# Mutating a minibinder against a Striga ribonuclease H-like protein

The target was a protein of the polynucleotidyl transferase, ribonuclease H-like superfamily from Striga hermonthica, possibly a single domain of it.

Target sequence: MILHTDGSSMGNLGPFGFGAVLRTHEGVWIEGISGNIGIADNTLAEVIAILEGLTLAVARGCTTLTCYSDSQEALRLINTATVPNHVMGGLIMNIRDKISSIANLRFSHIWREGNSVADRLARRGSKEEAFFTSWAFPPDDLLTPLAKDAAMFPYPRL

Starting binder, 89 residues: SYAEKFVEVFKNYTDLDLTFSIRKVGDDGYSVRVKYKDKSIILIMFPNYNSPDPDDVNVYIYGEKYEFNAKDDETIEKVIEKALEKLLA

In silico complex, binder last:
């Protein structure tokens, strides 16, 4: 399975949201999640998105997972040994518990341009009042990005 | 849960028309949303894993750390005052 996660806001002073999408290796939608975080910062939003995404993957019985994030800071915090005194220590410790629950988990950095589905879910979460929404089917505005991923481009664009 | 206790004390602390929601985060953490009109804040709570007291709770608001004891309403009310200060600012 593959998991993409993102934390985002609609502007400098706007609220933050989280987004995550779980898909098969072929890019087929399993479940998406989104939610409003309120007034926050980029790193907190990204860490929440990772924890929520991993919680989803564990609930789905995932044993092999690649988790993509465009936040090098969030990935660094997850991998650093000195966590208990960090402001987000509880979040990081819970992420590590989820990591231990998945037999074959890899984290990979991805550029924002390759994280558009998760980014759209995060932006949706930032605009909506709901703290958490689950998407058993992709929202209509994600159908085109998902179709491009599922089709796999056979040739590079010239 | 300690999150439900927090919300109970919060509801009795003020007459403001507040909306609360509680969501579990990970195995033993909670996220508490407090909404007033078109404003909201989120408090993220986890047990204090470094405390000998099992009722000690760490609270994160905008990356700032606060603490309360689930059995001591006065400590809960101090955190509520900070939450209201941030919410109404």
């Amino acid at each position: 399975m593959i998991l993409h996660t993102d934390g985002s806001s609609m502007g400098n002073l706007g609220p933050f949201g989280f987004g995550a999408v779980l898909r098969t290796h072929e890019g087929v939608w399993i479940e998406g999640i989104s939610g409003n975080i309120g007034i926050a910062d980029n790193t907190l939003a990204e860490v929440i998105a990772i924890l929520e995404g991993l919680t989803l993957a564990v609930a789905r019985g995932c044993t092999t997972l690649t988790c993509y994030s465009d936040s090098q800071e969030a990935l660094r915090l997850i991998n650093t040994a000195t966590v208990p005194n960090h402001v987000m220590g509880g979040l990081i410790m819970n992420i590590r518990d989820k990591i231990s629950s998945i037999a074959n988990l890899r984290f990979s950095h991805i550029w924002r341009e390759g994280n558009s589905v998760a980014d759209r879910l995060a932006r949706r979460g930032s605009k909506e009042e709901a703290f958490f929404t689950s998407w058993a089917f992709p929202p209509d505005d994600l159908l085109t990005p998902l179709a491009k991923d599922a089709a796999m481009f056979p040739y590079p664009r010239l | 849960s300690y999150a439900e206790k927090f919300v109970e004390v919060f509801k009795n602390y003020t007459d403001l028309d507040l909306t609360f929601s509680i969501r579990k985060v990970g195995d033993d953490g909670y996220s508490v949303r407090v909404k007033y009109k078109d404003k909201s804040i989120i408090l993220i709570m986890f047990p204090n894993y470094n405390s000998p007291d099992p009722d000690d709770v760490n609270v994160y608001i905008y990356g700032e750390k606060y603490e309360f004891n689930a059995k001591d309403d006065e400590t809960i009310e101090k955190v509520i005052e900070k939450a209201l200060e941030k919410l109404l600012a």

The site on the target combined a strand running through Ile37, helical surfaces around Glu52 and from Val87 to Lys98, and loops bearing Ile39, His86, Glu129 and Phe131. The binder faced it with a β-sheet and adjoining loops.

All structures and outcomes here were computed, and none was measured in an assay. Each variant was made from, and compared with, the baseline: the best design up to that point, beginning with the starting binder.

## Arg23→Leu

Arg23→Leu was predicted to be damaging. On the binder's first strand, Arg23 had formed a salt bridge with the target's Glu52 while lying against Phe131 and Phe132. Leucine offered a greasy surface but no polar group for the glutamate, a possible cost. The variant could not be placed reliably on the target, and the baseline stood.

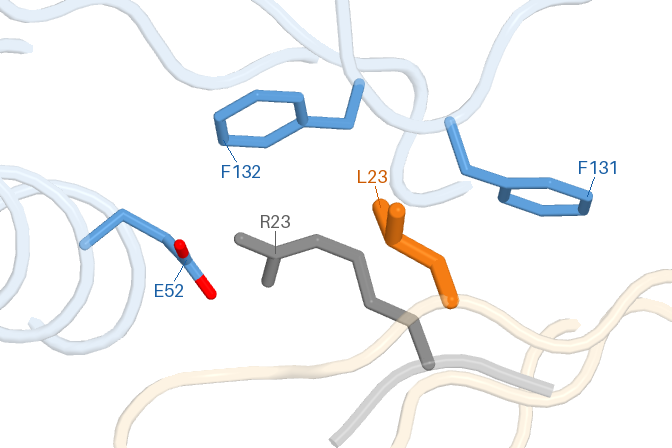
Arg23→Leu beside Glu52, Phe131 and Phe132, with the old side chain gray, the new one orange and target residues blue. These views use one predicted model apiece and draw its polar contacts as dashes; a bond that most other predictions lack is treated as absent in the text.

## Lys35→His

With Lys35→His, the design was expected to be a weaker binder. Lys35, on the second strand, had paired with the target's Glu129. Histidine is shorter and mostly neutral, so it probably could not keep that salt bridge, although the modelled complex was too uncertain to confirm this.

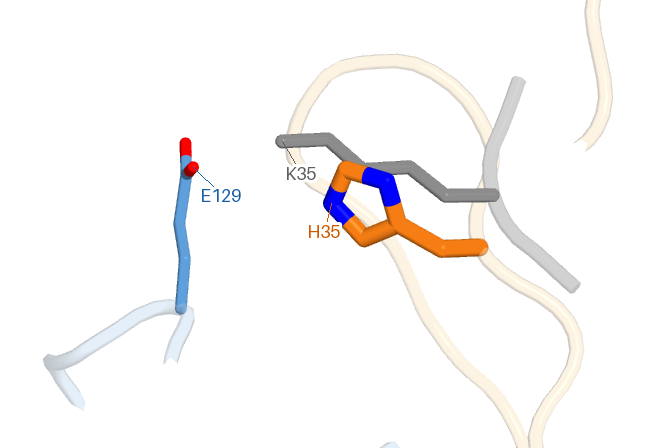
Lys35→His with the target's Glu129.

## Arg23→Lys + Tyr49→Phe

Together, Arg23→Lys + Tyr49→Phe were predicted to be damaging. Lysine kept the charge that had faced the target's Glu52 but lacked arginine's flat guanidinium group. Phenylalanine kept the ring that had rested on the target's Met93, from a binder loop, but lacked the hydroxyl. No dependable binding arrangement emerged, and the loss could not be assigned to either mutation.

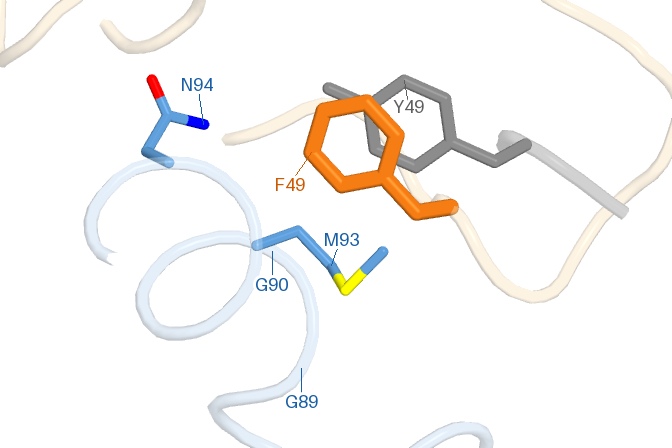
Tyr49→Phe near the target's Gly89, Gly90, Met93 and Asn94.

## Val25→Ala

The Val25→Ala variant was expected to bind more weakly. Val25, on the first strand, had made a hydrophobic contact with the target's Leu51. Trimming it to a methyl group plausibly left space unfilled with no new interaction in return, though the variant's position on the target was uncertain.

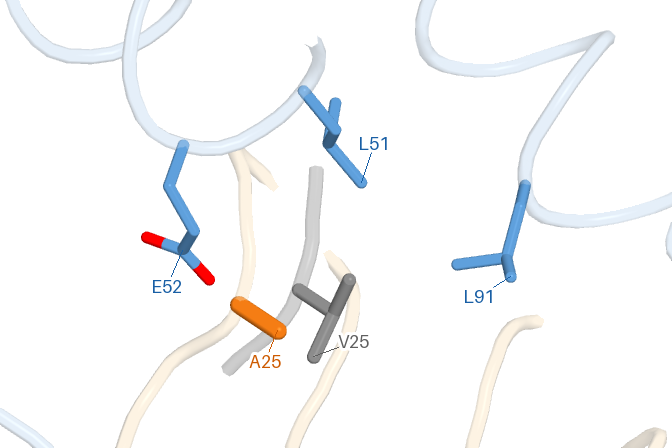
Val25→Ala with the target's Leu51, Glu52 and Leu91.

## Tyr49→Glu

Tyr49→Glu was predicted to be damaging and gave no trustworthy complex. The loop tyrosine had covered the target's Met93, and aromatic rings make good partners for methionine. A carboxylate would be a poor substitute against that nonpolar side chain, which may explain the loss.

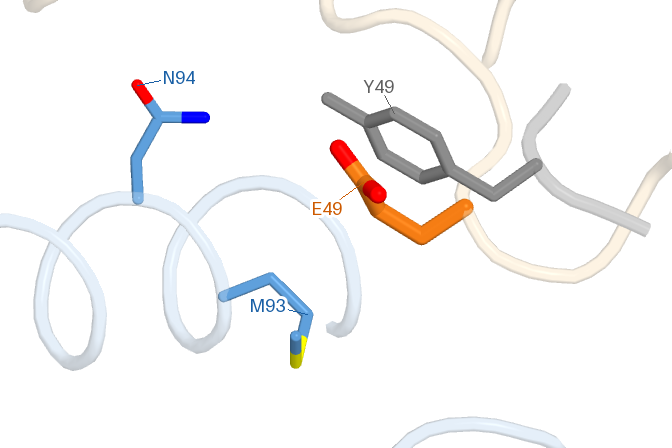
Tyr49→Glu next to the target's Met93 and Asn94.

## Arg33→Met + Phe46→Leu

A weaker binder was expected from Arg33→Met + Phe46→Leu. Arg33, on the second strand, had held the target's Glu129 through a salt bridge and a backbone hydrogen bond. Phe46, on the third, had lain across the target's Gly90, Leu91 and Asn94, where glycine lets a ring approach the helix closely. The pair removed both a charge and a ring, and the unreliable model could not show which mattered.

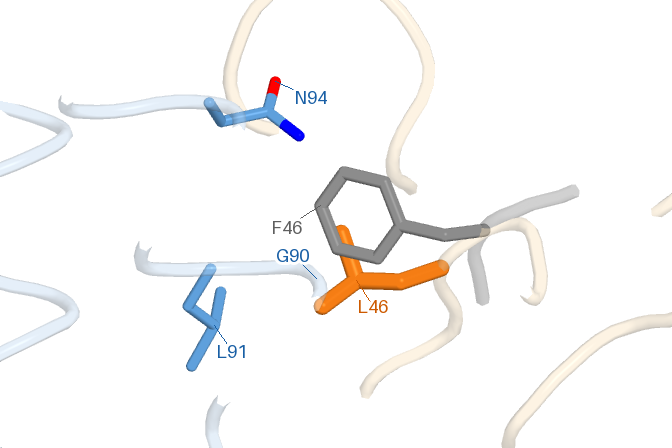
Phe46→Leu against the target's Gly90, Leu91 and Asn94.

## Arg33→His

Arg33→His was predicted to be tolerated, with essentially no change, and the baseline was kept. Histidine would be unlikely to reproduce arginine's salt bridge to the target's Glu129, suggesting that the charge was dispensable. The variant's placement was doubtful, however, so whatever compensated remained unknown.

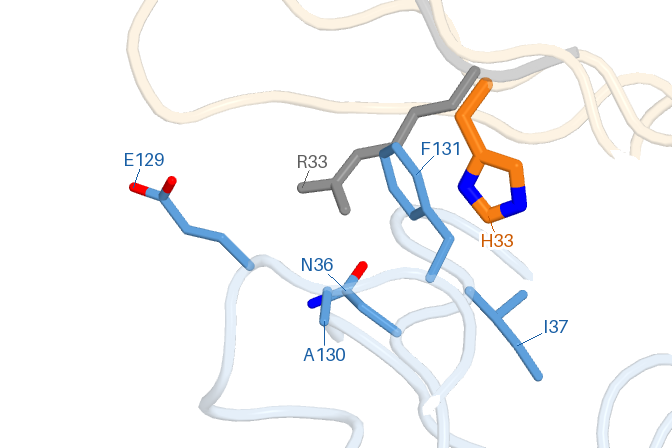
Arg33→His among the target's Asn36, Ile37, Glu129 and Phe131.

## Arg23→Glu + Phe46→Tyr

The combination Arg23→Glu + Phe46→Tyr was expected to be a weaker binder. The first mutation put a negative charge where arginine had paired with the target's Glu52; the second added a hydroxyl to the ring beside the target's Gly90 and Leu91. Charge repulsion or burial of a polar group could have hurt, but the two were not separated and no convincing complex was obtained.

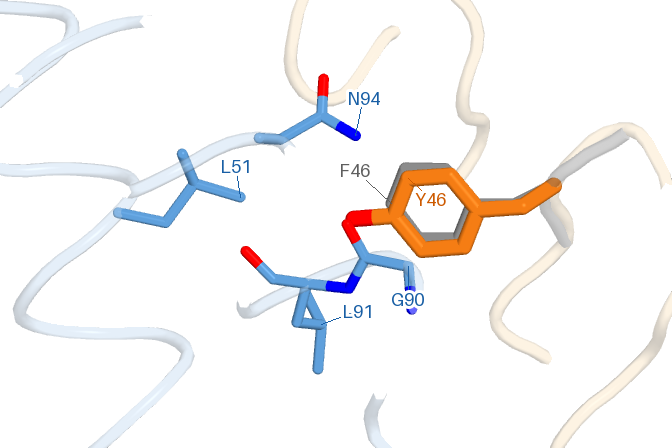
Phe46→Tyr, laid onto the baseline's pose, with the target's Leu51, Gly90, Leu91 and Asn94.

## Tyr60→Phe

Tyr60→Phe was predicted to be damaging. From the fourth strand, Tyr60 had leaned on the target's Val87 and hydrogen-bonded to its backbone. Since phenylalanine lacks only the hydroxyl, that group apparently mattered in this baseline, although the variant's own contacts could not be established.

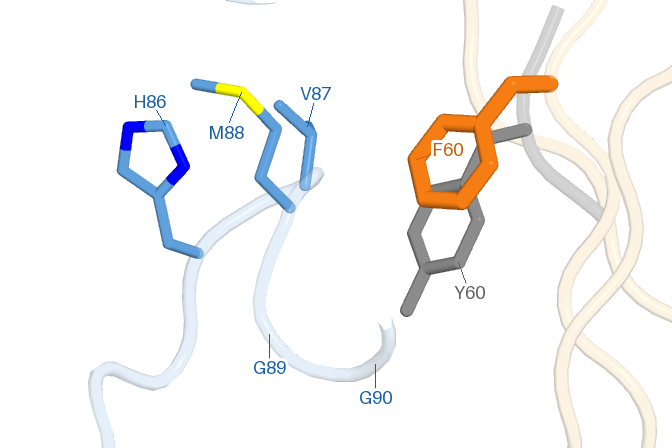
Tyr60→Phe beside the target's His86, Val87 and Met88.

## Arg33→Gln

Arg33→Gln was expected to yield a weaker binder, and its docking was uncertain. Glutamine gave up the charge that had engaged the target's Glu129, but so, largely, had the tolerated histidine. Perhaps the broad, flat groups of arginine and histidine suited this spot better; the contacts did not settle it.

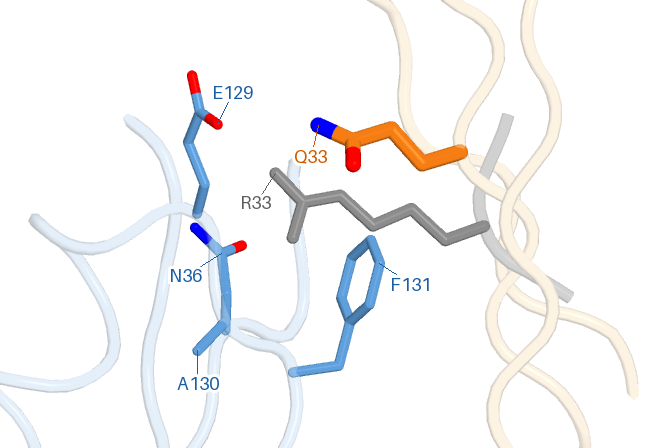
Arg33→Gln with the target's Asn36, Glu129, Ala130 and Phe131.

## Asn50→Tyr

The prediction for Asn50→Tyr was that it would be damaging. This loop asparagine had only grazed the target's Pro84 and Asn85, so there was little contact to lose. A bulky ring may have crowded the edge of the site or disturbed the binder's loop, but without a reliable complex this was conjecture.

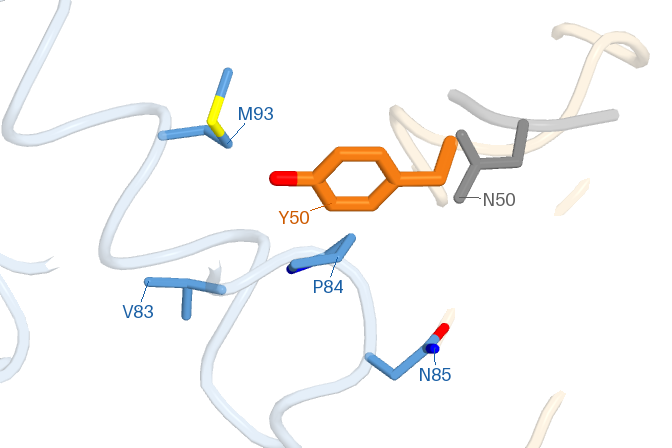
Asn50→Tyr near the target's Val83, Pro84, Asn85 and Met93.

## Val25→Arg + Asn58→Asp

Val25→Arg + Asn58→Asp was expected to be a stronger binder and became the baseline. Where valine had touched the target's Leu51, arginine reached Glu52 and formed a salt bridge. The binder's Ile42 also gained contact with the target's Gly38. Position 58, on the fourth strand, had no consistent partner before or after. The new salt bridge was the more visible explanation, but neither mutation was tried alone.

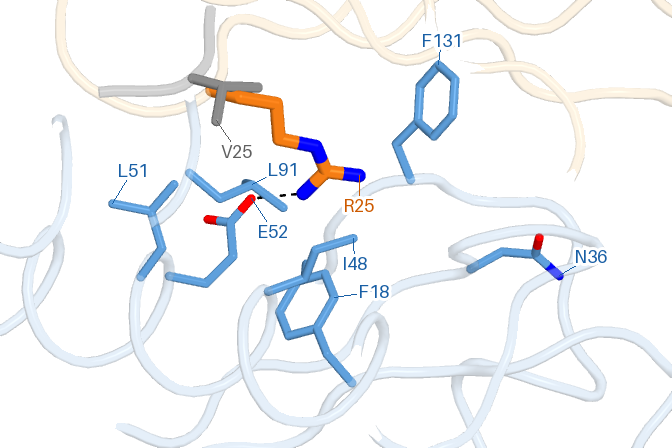
Val25→Arg with the target's Phe18, Asn36, Leu51, Glu52 and Phe131.

## Asp28→Asn

Asp28→Asn was predicted to be advantageous and was carried forward. The loop aspartate had merely brushed the target's Asn94, whereas asparagine hydrogen-bonded to it; the binder's Tyr49 meanwhile lost its own hydrogen bond to Asn94. An amide can both donate and accept hydrogen bonds, which probably made it a better match for another amide.

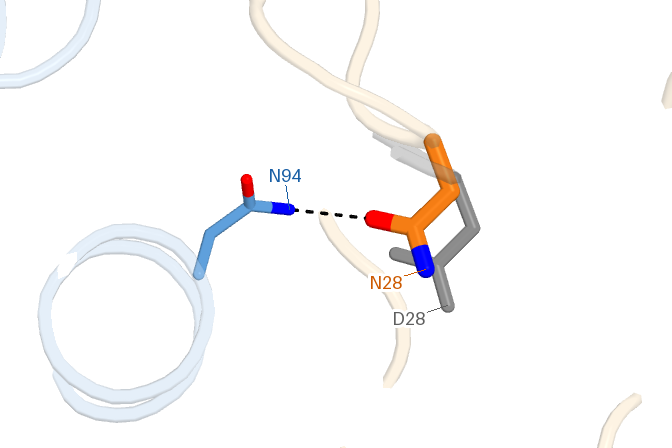
Asp28→Asn and the target's Asn94.

## Asp27→Glu

Asp27→Glu was expected to make a weaker binder and was dropped. In the same loop, Asp27 had formed a salt bridge with the target's Lys98. Glutamate lost it, showing instead a backbone hydrogen bond to the target's Asn94. With the charge unchanged, the extra methylene presumably carried the carboxylate out of position.

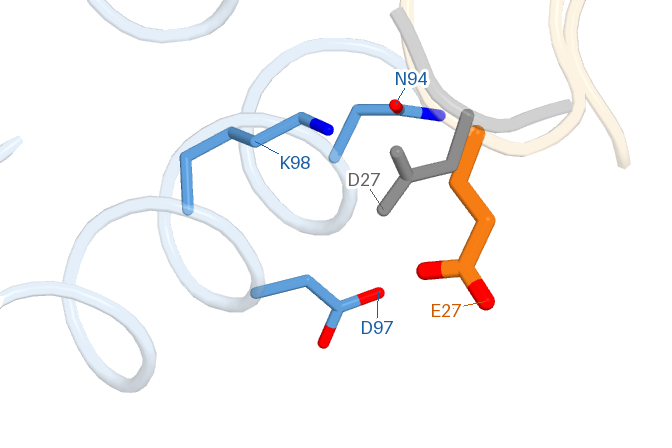
Asp27→Glu beside the target's Asn94, Asp97 and Lys98.

## Arg25→Lys

Arg25→Lys was predicted to be severely damaging. In the baseline, Arg25 had both paired with the target's Glu52 and hydrogen-bonded to the backbone of Asn36. A guanidinium can span several acceptors, something lysine's single amino group does less well. The variant had no credible placement, but the result suggested that positive charge alone was insufficient here.

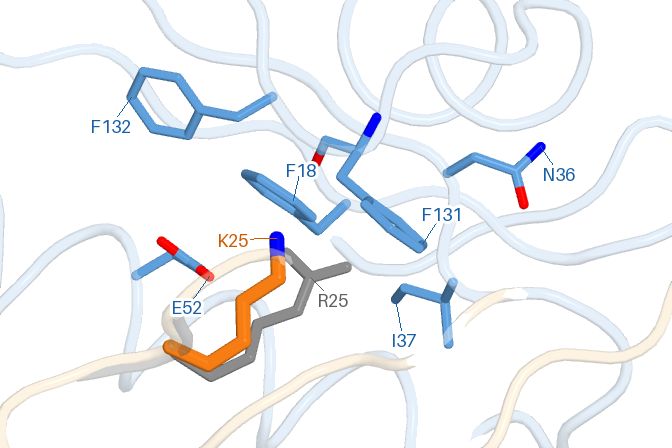
Arg25→Lys, laid onto the baseline's pose, with the target's Phe18, Asn36, Glu52 and Phe131.

## Lys65→Glu

With Lys65→Glu, the design was expected to be a much stronger binder, and it became the baseline. On the fifth strand, lysine had lain against the target's Val87; glutamate met His86 instead. The binder's Asp58 also reached His86, and Tyr60 gained the target's Ala40 while losing Met88 and its hydrogen bond to the Val87 backbone. The binder's Phe46 lost contact with the target's Asn94, and Asp27 came near the like-charged Asp97.

Acidic side chains may suit the histidine better than lysine did, though no salt bridge was seen. The scattered changes suggested a slight resettling of the interface and did not fully explain so large a gain.

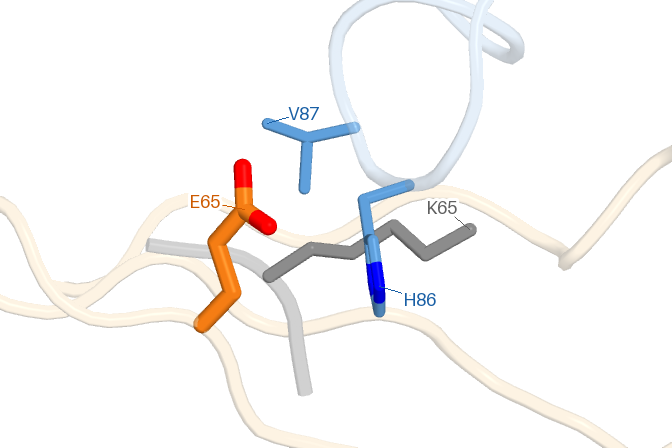
Lys65→Glu with the target's His86 and Val87.

## Ile22→Gln

Ile22→Gln was predicted to be highly damaging and was discarded. Both residues made only glancing contact with the target's Phe131, yet distant interactions disappeared: the binder's Asn28 lost Asn94, Phe46 lost Gly90, and Glu65 lost His86. Strand side chains alternate in direction, so with Arg23 facing the target, Ile22 probably pointed into the binder's core. A polar residue there may have unsettled the sheet.

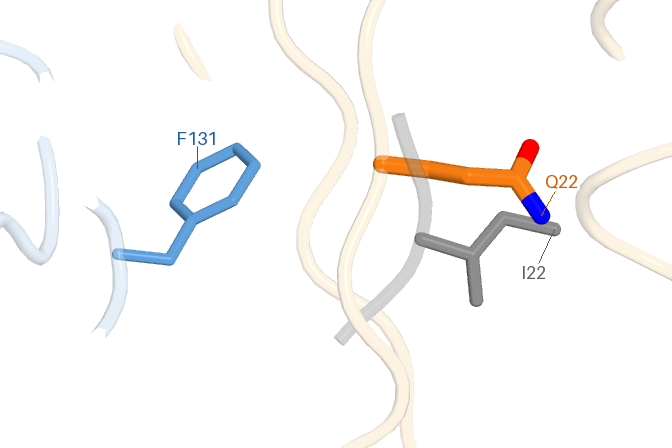
Ile22→Gln near the target's Phe131.

## Arg23→His

Arg23→His was predicted to be tolerated, with no real gain, so the baseline was retained. Histidine stayed against the target's Phe131 and Phe132 but lost the salt bridge to Glu52. Its flat ring may suit the phenylalanines better than leucine did. Alternatively, Arg25, absent from the earlier variants at this position, may have made a second partner for Glu52 unnecessary.

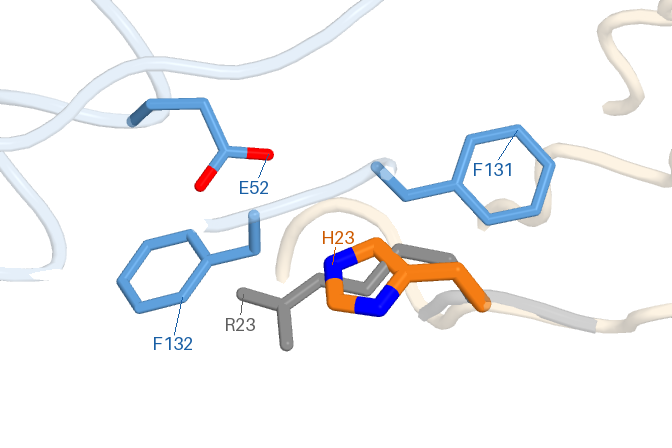
Arg23→His with the target's Glu52, Phe131 and Phe132.

## The best design

The best design carried Val25→Arg + Asp28→Asn + Asn58→Asp + Lys65→Glu. It was expected to be a far stronger binder than the starting design, and its interface was modelled with confidence.

Final sequence: SYAEKFVEVFKNYTDLDLTFSIRKRGDNGYSVRVKYKDKSIILIMFPNYNSPDPDDVDVYIYGEEYEFNAKDDETIEKVIEKALEKLLA

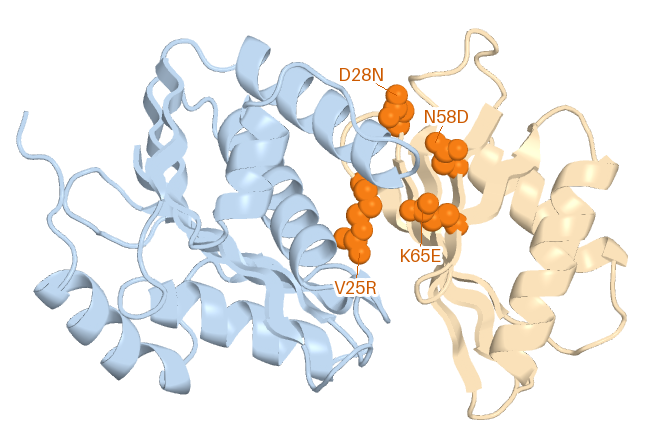
The final complex, with the target pale blue, the binder pale orange and side chains that differ from the start as orange spheres.

## What this target wants from a binder

Around the target's Glu52, the predictions favored arginine at binder position 25, where it formed a salt bridge and reached the backbones of Asn36 and Phe131. They favored a flat side chain, arginine or histidine, at position 23 against Phe131 and Phe132, although histidine was tried only with Arg25 present. Near the target's Glu129, they preferred lysine at position 35 and arginine or, less certainly, histidine at 33.

Along the target's Val87–Lys98 helix, the favored binder had a short acid at 27 for Lys98, an amide at 28 for Asn94, and aromatic rings at 46, 49 and 60, though Phe46 was never changed alone. Beside the target's His86, the predictions strongly favored glutamate over lysine at 65, with Asp58 alongside. The binder's Ile42 and Tyr62 supplied untested nonpolar contacts over the target's Ile37 to Ile39.

The predictions argued against alanine or lysine at binder position 25, glutamate at 27 or 49, glutamine at 33, and a bulky ring at 50, where asparagine ultimately hydrogen-bonded to the target's Asn85. They also warned against removing Tyr60's hydroxyl, at least in the starting design, and against making the probably buried Ile22 polar.